Mutating a nanobody against a Paenibacillus carbohydrate-binding domain

The target was a carbohydrate-binding domain-containing protein from Paenibacillus.

Target sequence: MRYVCRKVEGPIESVKWDGLEAVSLVQVVSGEAARLQTSVKVCWSEDALMVRFDCEDDHRVATMTERDAPLYQEDVVEIFLDAAGKGRQYREFVISPRNIVYDASIGNDGEGNIDINVGWNAEGLQTSVIEGESGAWACELYIPFINFDAVPVVGTEWRSNMYRIDDDKQGNRHFWSWSPIGSVHFHLPKHFGTLVFAE

Starting nanobody, numbered sequentially like the target: QVQLVESGGGLVRTGGSLRLSCAASGSISRNYMTKWYRQAPGLQREWIATIISGGGTRYASSVEGRFTGSRENEETVYLYLNNLEPEDTAVYYCEVFIYLTYEFYWGQGTQVTVSS

In silico complex, binder last:
Amino acid sequence: MRYVCRKVEGPIESVKWDGLEAVSLVQVVSGEAARLQTSVKVCWSEDALMVRFDCEDDHRVATMTERDAPLYQEDVVEIFLDAAGKGRQYREFVISPRNIVYDASIGNDGEGNIDINVGWNAEGLQTSVIEGESGAWACELYIPFINFDAVPVVGTEWRSNMYRIDDDKQGNRHFWSWSPIGSVHFHLPKHFGTLVFAE
Amino acid sequence: QVQLVESGGGLVRTGGSLRLSCAASGSISRNYMTKWYRQAPGLQREWIATIISGGGTRYASSVEGRFTGSRENEETVYLYLNNLEPEDTAVYYCEVFIYLTYEFYWGQGTQVTVSS
């Protein structure tokens, strides 16, 4: 899975999202269509990665109100960013429909040992949740590059995946991703897609 | 590995109460979610309650106000069934989801029978 991440100017408020290509999230296990549409667009500026999720929705489960609460137990969107591309250290960003943020630095030794540092907080991270029609919502993330070891240039490739967790009215949890994994285990970097930084 | 055992089912009259227990054994000391489901004969399995790691709870509309879930400790979750009706007759199951490992575990179920 590859996504061409176009360079744009200005702050996230000025991004013309309608002109950018979207990816759709699919069932993380099977790769089949999700029951609710989730479209994701990614672009970048000199200073930051910018991400927009557009979510269809019919039932929201989001009760937590504290930063770094375990949001992944309820409805969320997520992006994992592996700037080095080695599957060893990456950043996890989780946003609820209430615009509550969970961010963490992940160490993954590739042998089933995962170290989660919830105490890591992204500097200058900005997030917003925007209400849409008929229960739909959108989430925007502004993620400054200062939070990574290097600033990307045209031609840089990052490994990444994008997720949504959705509780339905019957209490079933649904797990969706950009790059399907074959299991619900989100911390499998070998299955990540590639963000290609382009003009 | 984790094993789950439900208990506390039985025969009770309409209006009665029961306490179900979901006891986990093994290395279960991390954040996890417990859900309760029930399945009546000839029907599909129905979600009835969720208890998250911090103790927060959610309920299906069919049981809200009558059923209460609580976390006793890291290994045991209770479901209190009050004002039981014959329509609550089912096998009750717990499911545990362990966030760190993304693993699901199910118990074998406990029978609840509500007589008129």
């Amino acid at each position: 899975m590859r996504y061409v991440c176009r360079k744009v100017e200005g702050p996230i408020e000025s991004v013309k999202w309608d002109g950018l290509e979207a990816v759709s999230l699919v069932q993380v296990v099977s790769g089949e269509a999700a029951r609710l549409q989730t479209s994701v667009k990614v672009c970048w500026s000199e200073d930051a990665l910018m991400v927009r999720f557009d979510c269809e929705d019919d039932h929201r489960v989001a009760t937590m109100t504290e930063r770094d609460a375990p949001l992944y137990q309820e409805d969320v969107v997520e992006i994992f960013l592996d700037a080095a591309g080695k599957g060893r250290q990456y950043r996890e960003f989780v946003i609820s429909p209430r615009n509550i943020v969970y961010d963490a630095s992940i160490g993954n030794d590739g042998e089933g040992n995962i170290d989660i540092n919830v105490g890591w907080n992204a500097e200058g991270l900005q997030t917003s949740v925007i209400e849409g029609e008929s229960g739909a919502w959108a989430c925007e993330l502004y993620i400054p590059f200062i939070n990574f070891d290097a600033v990307p240039v045209v031609g840089t490739e990052w490994r990444s995946n994008m997720y949504r967790i959705d509780d339905d009215k019957q209490g079933n949890r649904h797990f969706w991703s950009w790059s399907p994994i074959g299991s619900v285990h989100f911390h499998l970097p070998k299955h990540f897609g590639t963000l290609v930084f382009a003009e | 590995q984790v094993q789950l055992v439900e208990s506390g089912g039985g025969l009770v009259r309409t209006g009665g109460s029961l306490r179900l227990s979901c006891a986990a054994s093994g290395s279960i000391s991390r954040n996890y979610m417990t859900k309760w489901y029930r399945q009546a004969p000839g029907l599909q399995r129905e979600w009835i309650a969720t208890i998250i790691s911090g103790g927060g709870t959610r309920y299906a509309s069919s049981v809200e106000g009558r059923f209460t879930g609580s976390r006793e400790n890291e290994e045991t979750v209770y479901l209190y069934l009050n004002n039981l009706e014959p329509e609550d007759t089912a096998v009750y199951y717990c499911e545990v989801f362990i966030y760190l490992t993304y693993e699901f575990y199910w118990g074998q179920g406990t029978q609840v029978t509500v007589s008129s």

All structures and outcomes described here were computed, and none was measured in an experiment.

The first design changed tyrosine 102 to glutamine on the binder, and predicted affinity fell sharply relative to the start. In CDR3, Tyr102 had rested against the target loop of Val184, His185, Phe186 and His187. With glutamine, no reliable pose emerged, perhaps because a flexible amide was a poor substitute for a broad ring. The tyrosine was kept.

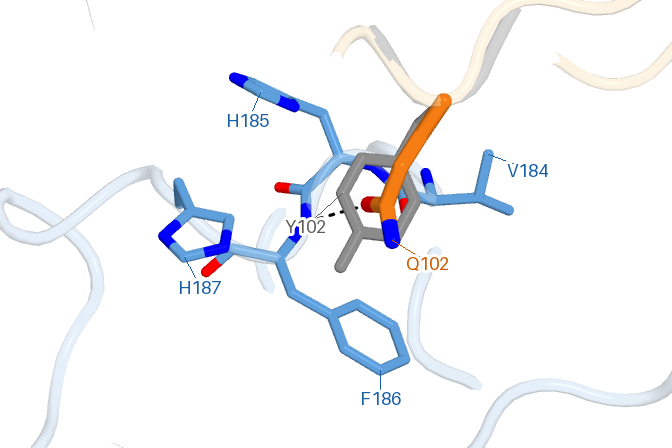
Tyrosine 102 to glutamine beside target Val184, His185, Phe186 and His187, with the old side chain gray, the new one orange and target residues blue. In every panel, a dashed line is a polar contact in that particular model; the text counts only contacts that most of the models share.

With methionine 33 to leucine, the binder's modelled hold on the target loosened. Met33, in CDR1, had lain against the target's Gln73 and Arg173, whereas the shorter, branched leucine reached only Arg173. Losing Gln73 may have been the cost in this setting, and the starting design remained the best so far.

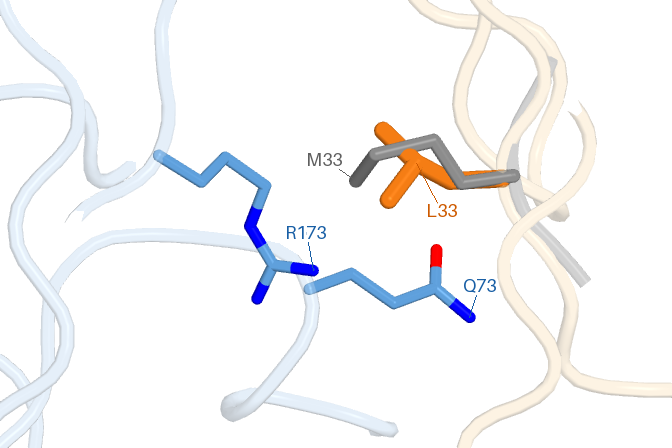
Methionine 33 to leucine, with target Gln73 and Arg173.

For tyrosine 99 to histidine together with tyrosine 102 to glycine, the prediction was better binding. His99 kept the contact with target Tyr72 and added Gln73, while Gly102 only grazed Val184 and His185. Elsewhere, the binder's Phe97 gained Val184 and its Leu100 gained Ile114 and Ile116, although Asn31 lost its hydrogen bond to target Tyr72. CDR3 seemed to have settled onto more hydrophobic surface. Neither mutation could be credited alone, and both were carried forward.

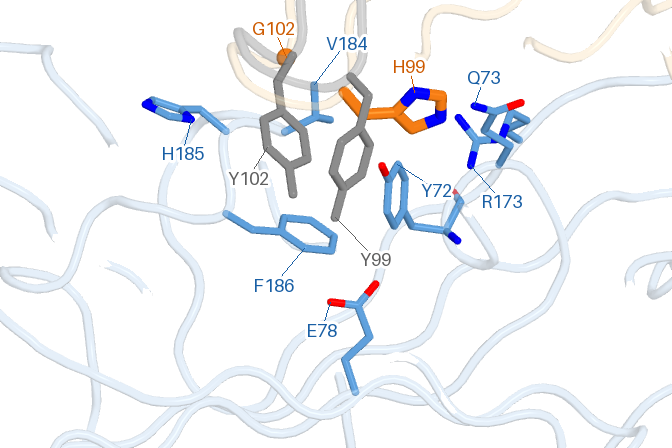
Tyrosine 99 to histidine and tyrosine 102 to glycine, with target Tyr72, Gln73, Val184, His185 and Phe186.

Changing glycine 102 to methionine greatly weakened the predicted interaction relative to this new best design. Methionine itself touched more of the target, lying against Phe175, Val184, His185 and Phe186. However, the binder's Phe97 lost Val184, and Leu100 lost a backbone hydrogen bond to target His185. The added side chain apparently made its contacts at its neighbours' expense.

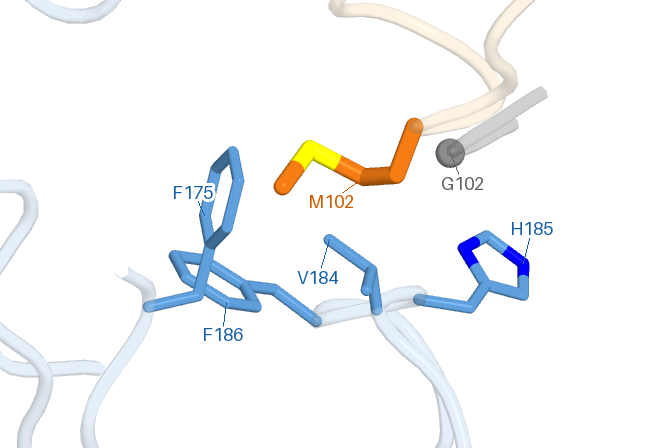
Glycine 102 to methionine, with target Phe175, Val184, His185 and Phe186.

Phenylalanine 97 to valine, compared with the best design so far, was predicted to reduce affinity severely. The CDR3 ring had spanned target Arg173, Phe175 and Val184, but valine just brushed Arg173, and the binder's Lys35 also stopped packing against that arginine. Valine was probably too short to fill the space.

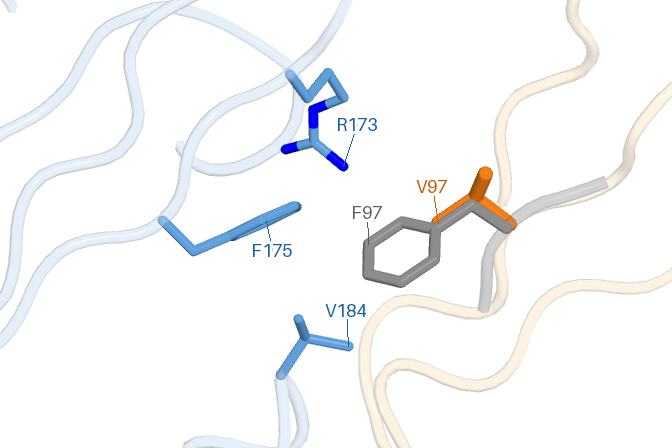
Phenylalanine 97 to valine, with target Arg173, Phe175 and Val184.

The next design combined serine 53 to asparagine with histidine 99 to isoleucine, and computed affinity dropped far below the best so far. Ser53, in CDR2, had hydrogen-bonded to target Gln73 through both backbone and side chain, and His99 had leaned on Tyr72 and Gln73. The variant could not be placed with confidence, so either the longer polar side chain or the loss of the ring could have been responsible.

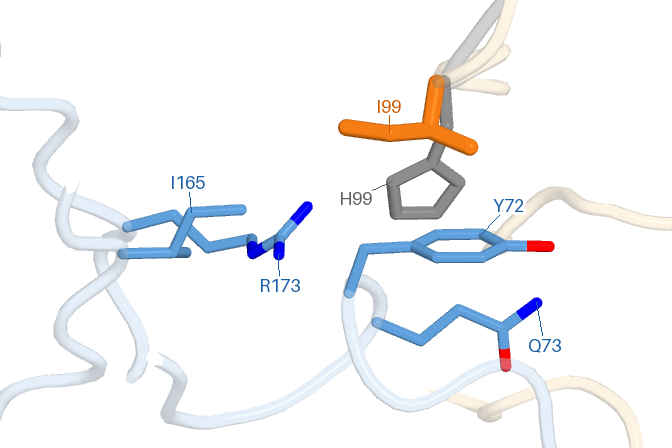
Histidine 99 to isoleucine, with target Tyr72, Gln73, Ile165 and Arg173.

With methionine 33 to leucine and glutamate 103 to aspartate, the predicted hold was about unchanged. Leu33 again kept target Arg173 and lost Gln73, while neither acid at CDR3 position 103 made a lasting contact. The contacts did not explain why leucine seemed tolerated this time, and neither mutation was retained.

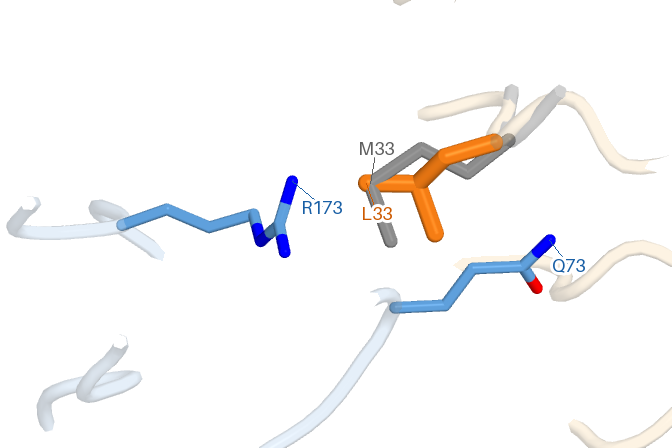
Methionine 33 to leucine, with target Gln73 and Arg173.

The short version for glycine 102 to glutamine was that much worse binding was expected. Glycine had sat lightly against target Val184 and His185, and glutamine gave no dependable pose. Glutamine had now fared badly in place of both tyrosine and glycine, suggesting that it suited neither arrangement of CDR3.

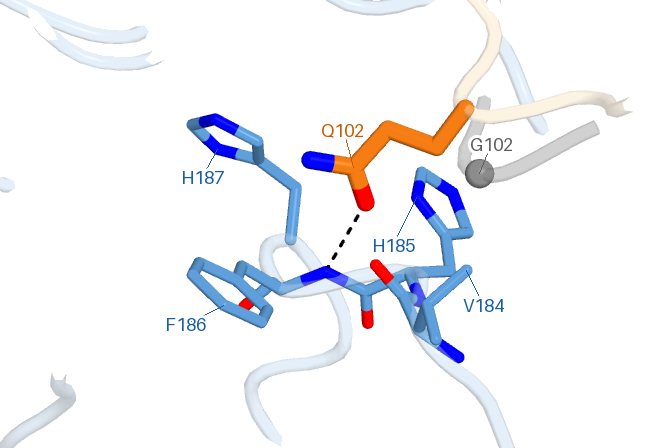
Glycine 102 to glutamine, with target Val184, His185, Phe186 and His187.

Mutating phenylalanine 97 to isoleucine weakened the modelled interaction considerably. Like valine, isoleucine lost target Phe175 and Val184 and scarcely reached Arg173, and the binder's Lys35 again lost its packing there. Hydrophobicity alone was evidently not enough, and the site seemed to need the reach and flat face of the ring.

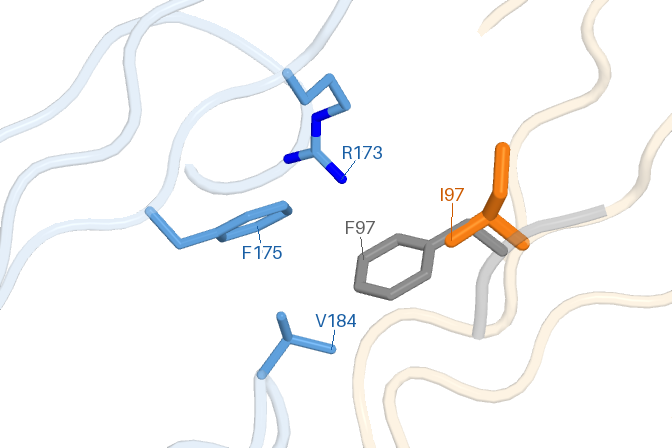
Phenylalanine 97 to isoleucine, with target Arg173, Phe175 and Val184.

Lysine 35 to threonine with leucine 100 to valine was predicted to leave affinity far below that of the best design so far. Lys35, in CDR1, had hydrogen-bonded to the backbone of target Gly171 and lain along Arg173, while Leu100 had covered Ile114 and Ile116. No trustworthy pose was found. Both replacements were shorter and may have fallen short of these partners, but their effects could not be separated.

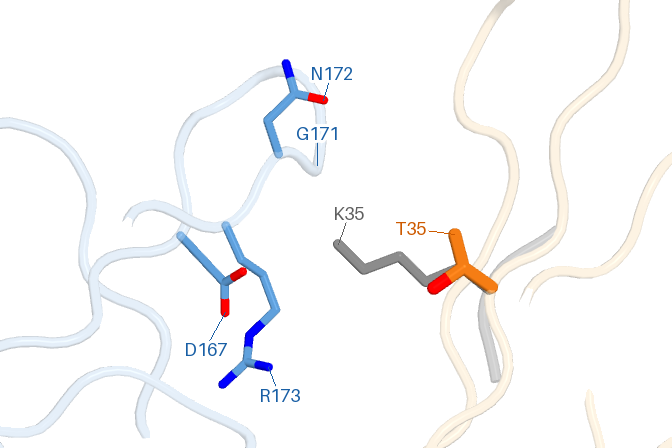
Lysine 35 to threonine, laid onto the earlier design's pose, with target Asp167, Gly171, Asn172 and Arg173.

Another design paired methionine 33 to leucine with isoleucine 52 to asparagine, and predicted affinity rose. In CDR2, Ile52 had simply touched target Gln73. Asn52 kept that contact, added Met64 and hydrogen-bonded to Thr63 and Glu74, and this time Leu33 reached Gln73 as well as Arg173. The binder's Asn31 also gained Pro70, and His99 gained Phe186. An amide plausibly suited this polar patch better than a hydrocarbon, though it was never tested alone. Both mutations were carried forward.

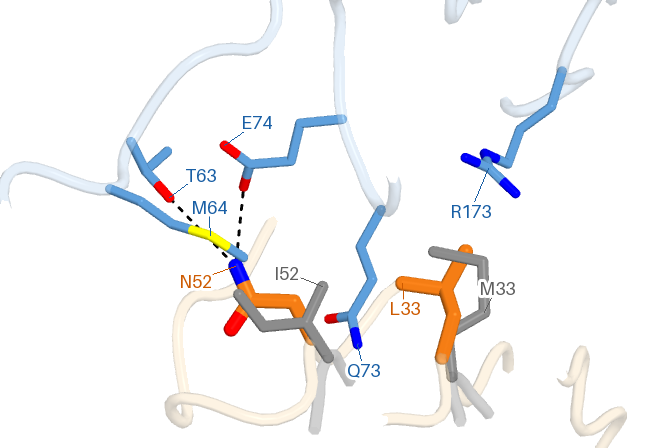
Isoleucine 52 to asparagine and methionine 33 to leucine, with target Thr63, Met64, Gln73, Glu74 and Arg173.

With lysine 35 to glutamine and histidine 99 to tryptophan, the computed hold became much looser than in the updated best design. The model offered no convincing pose. Glutamine lacked the charge and length with which Lys35 had reached the target's Gly171 backbone, and tryptophan may have been too bulky where His99 sat against Tyr72 and Phe186. Either could have caused the decline.

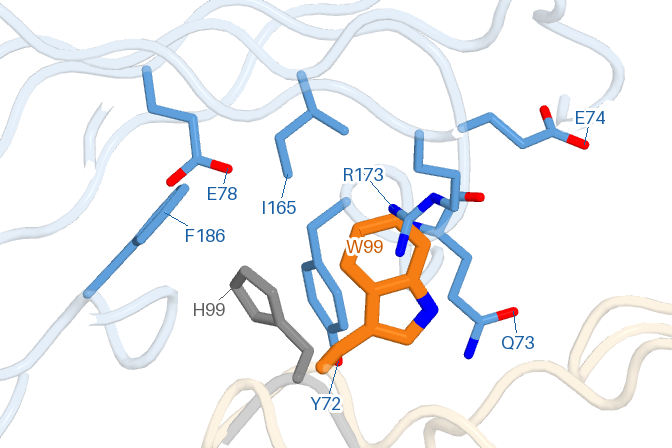
Histidine 99 to tryptophan, laid onto the earlier design's pose, with nearby target residues including Tyr72, Gln73 and Phe186.

For arginine 58 to isoleucine plus glycine 102 to lysine, the forecast was much worse binding. Arg58, in CDR2, had formed a salt bridge with target Asp167 and hydrogen bonds to His59 and the Asp168 backbone. Isoleucine kept only the packing on Val61. Lys102 pressed against Val184 and His185, while the binder's Phe97 lost Phe175 and Val184, and His99 lost Phe186. Both the missing charge pair and crowding in CDR3 probably contributed.

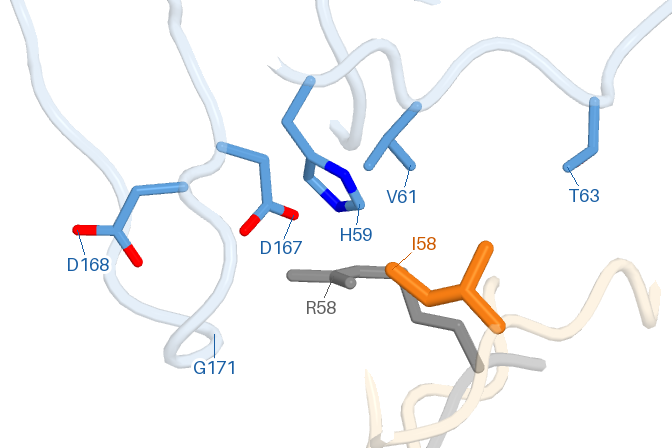
Arginine 58 to isoleucine, with target His59, Val61, Asp167 and Asp168.

Serine 53 to threonine with leucine 100 to asparagine weakened the predicted interaction. Thr53 preserved the hydrogen bonding to target Gln73. Asn100 kept the backbone bond to His185 but gave up Ile114 and Ile116, which suggested that a polar side chain suited that hydrophobic patch poorly, though the mutation was not isolated. The binder's Asn31 traded Pro70 for hydrogen bonds to Tyr72 and Gln73, while Phe97 lost Arg173 and His99 lost Phe186.

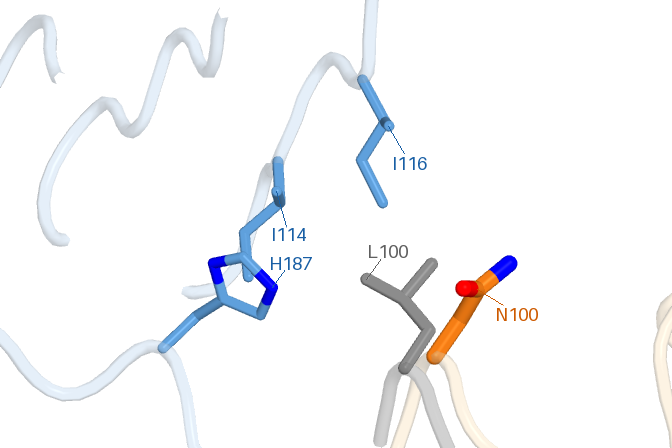
Leucine 100 to asparagine, with target Ile114, Ile116 and His187.

Glycine 54 to leucine, compared with the best design so far, was predicted to enhance affinity. The CDR2 glycine had made no persistent contact, whereas leucine settled against target Met64 and Pro70. It appeared to cover unused nonpolar surface with little disturbance to its neighbours. As the only mutation in this design it could take the credit, and it was carried forward.

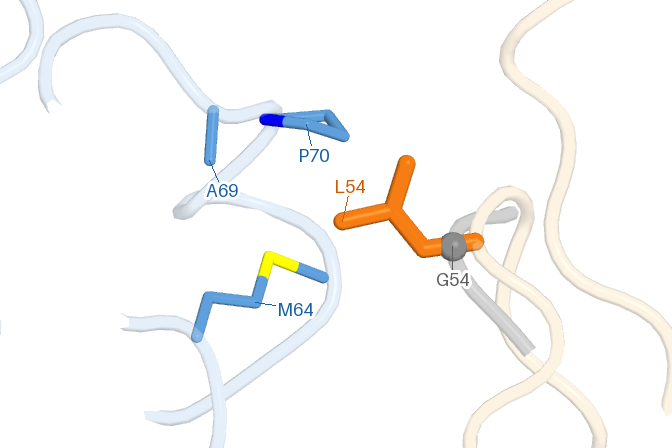
Glycine 54 to leucine, with target Met64, Ala69 and Pro70.

A design with arginine 58 to threonine and phenylalanine 97 to leucine had lower computed affinity than the Leu54 design. Thr58 hardly reached target Val61 and lost the bonds to Asp167 and Asp168, while Leu97 only skimmed Arg173 and Phe175. The binder's Asn52 regained a hydrogen bond to Thr63, which had lapsed in the best design so far, but His99 lost Phe186. Both shorter side chains probably gave up useful contacts.

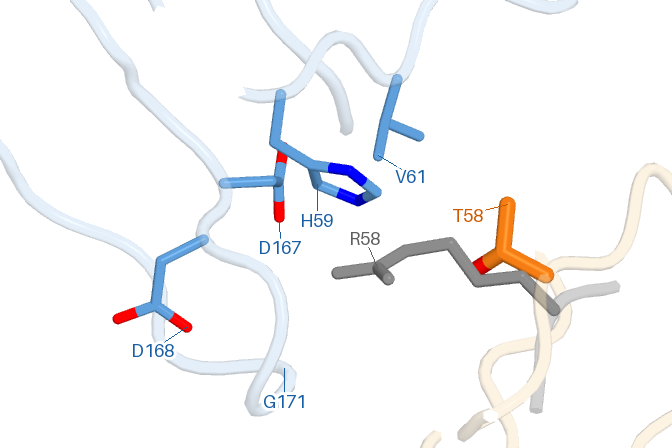
Arginine 58 to threonine, with target His59, Val61, Asp167 and Asp168.

With leucine 33 to methionine and histidine 99 to tyrosine, both returns to starting residues, the predicted hold loosened greatly. Met33 touched target Arg173 but not Gln73, and Tyr99 kept Tyr72 while exchanging Phe186 for Gln73. The binder's Asn31 recovered its bond to Tyr72, but Asn52 lost Glu74, Arg58 lost the Asp168 backbone and Phe97 lost Arg173. These scattered losses suggested that the original residues no longer fitted the remodelled interface.

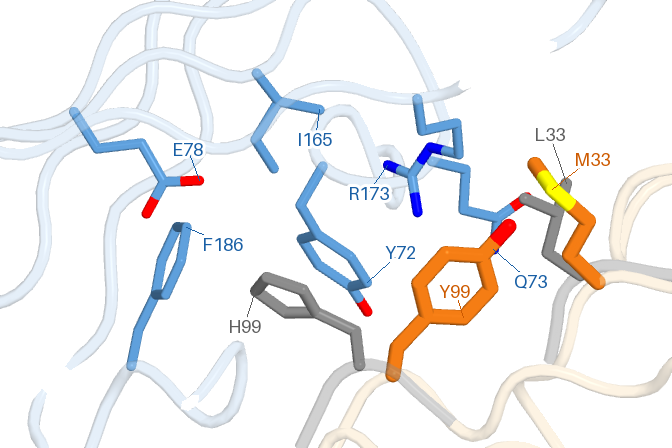
Histidine 99 to tyrosine and leucine 33 to methionine, with target Tyr72, Gln73, Arg173 and Phe186.

For phenylalanine 97 to leucine with glycine 102 to aspartate, much worse binding was again predicted. Leu97 made only a glancing contact with target Arg173 and none with Phe175 or Val184. Asp102 set its charged side chain against the nonpolar Val184, and the binder's Leu100 lost Ile114. Both mutations echoed earlier losses at these positions, and neither was kept.

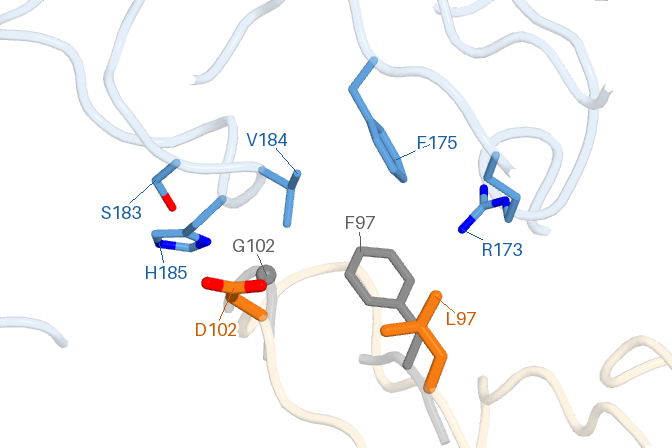
Phenylalanine 97 to leucine and glycine 102 to aspartate, with target Arg173, Phe175, Val184 and His185.

The best design overall carried methionine 33 to leucine, isoleucine 52 to asparagine, glycine 54 to leucine, tyrosine 99 to histidine and tyrosine 102 to glycine. It was predicted to bind far better than the start, with a confidently modelled interface.

Final sequence: QVQLVESGGGLVRTGGSLRLSCAASGSISRNYLTKWYRQAPGLQREWIATINSLGGTRYASSVEGRFTGSRENEETVYLYLNNLEPEDTAVYYCEVFIHLTGEFYWGQGTQVTVSS

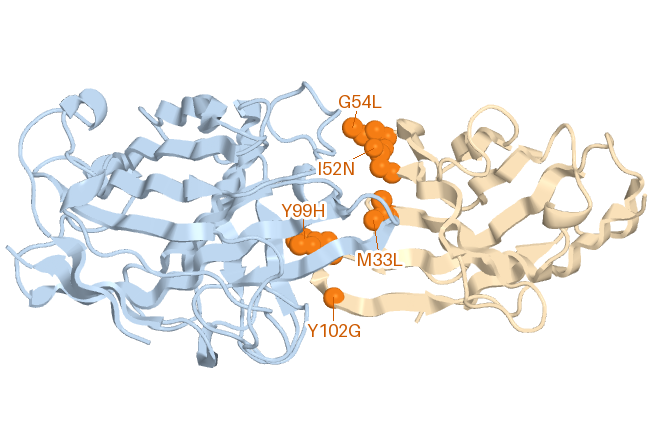
The final complex, with the target pale blue, the binder pale orange and the side chains that differ from the start as orange spheres.

In CDR3, the predictions favored an aromatic ring at binder position 97 against target Arg173, Phe175 and Val184, histidine at 99 against Tyr72 and Phe186, and leucine at 100 over Ile114 and Ile116. Alongside His99, they favored glycine at 102, probably because it left room for those contacts. In CDR2, they favored an amide at 52 for target Glu74, a small hydroxyl residue at 53 for Gln73, a hydrophobic side chain at 54 for Met64 and Pro70, and arginine at 58 for Asp167. Lys35 and the framework's Trp47, which was never varied, held the target around Gly171, while leucine at 33 was favored only in company with Asn52.

The predictions most clearly disfavored smaller aliphatic residues at 97 and the side chains tried in place of Gly102. Shortening Lys35, Arg58 or Leu100 also looked costly, though that evidence came only from paired mutations. Added bulk was favored where it covered free target surface and disfavored where it displaced a neighbour's contacts.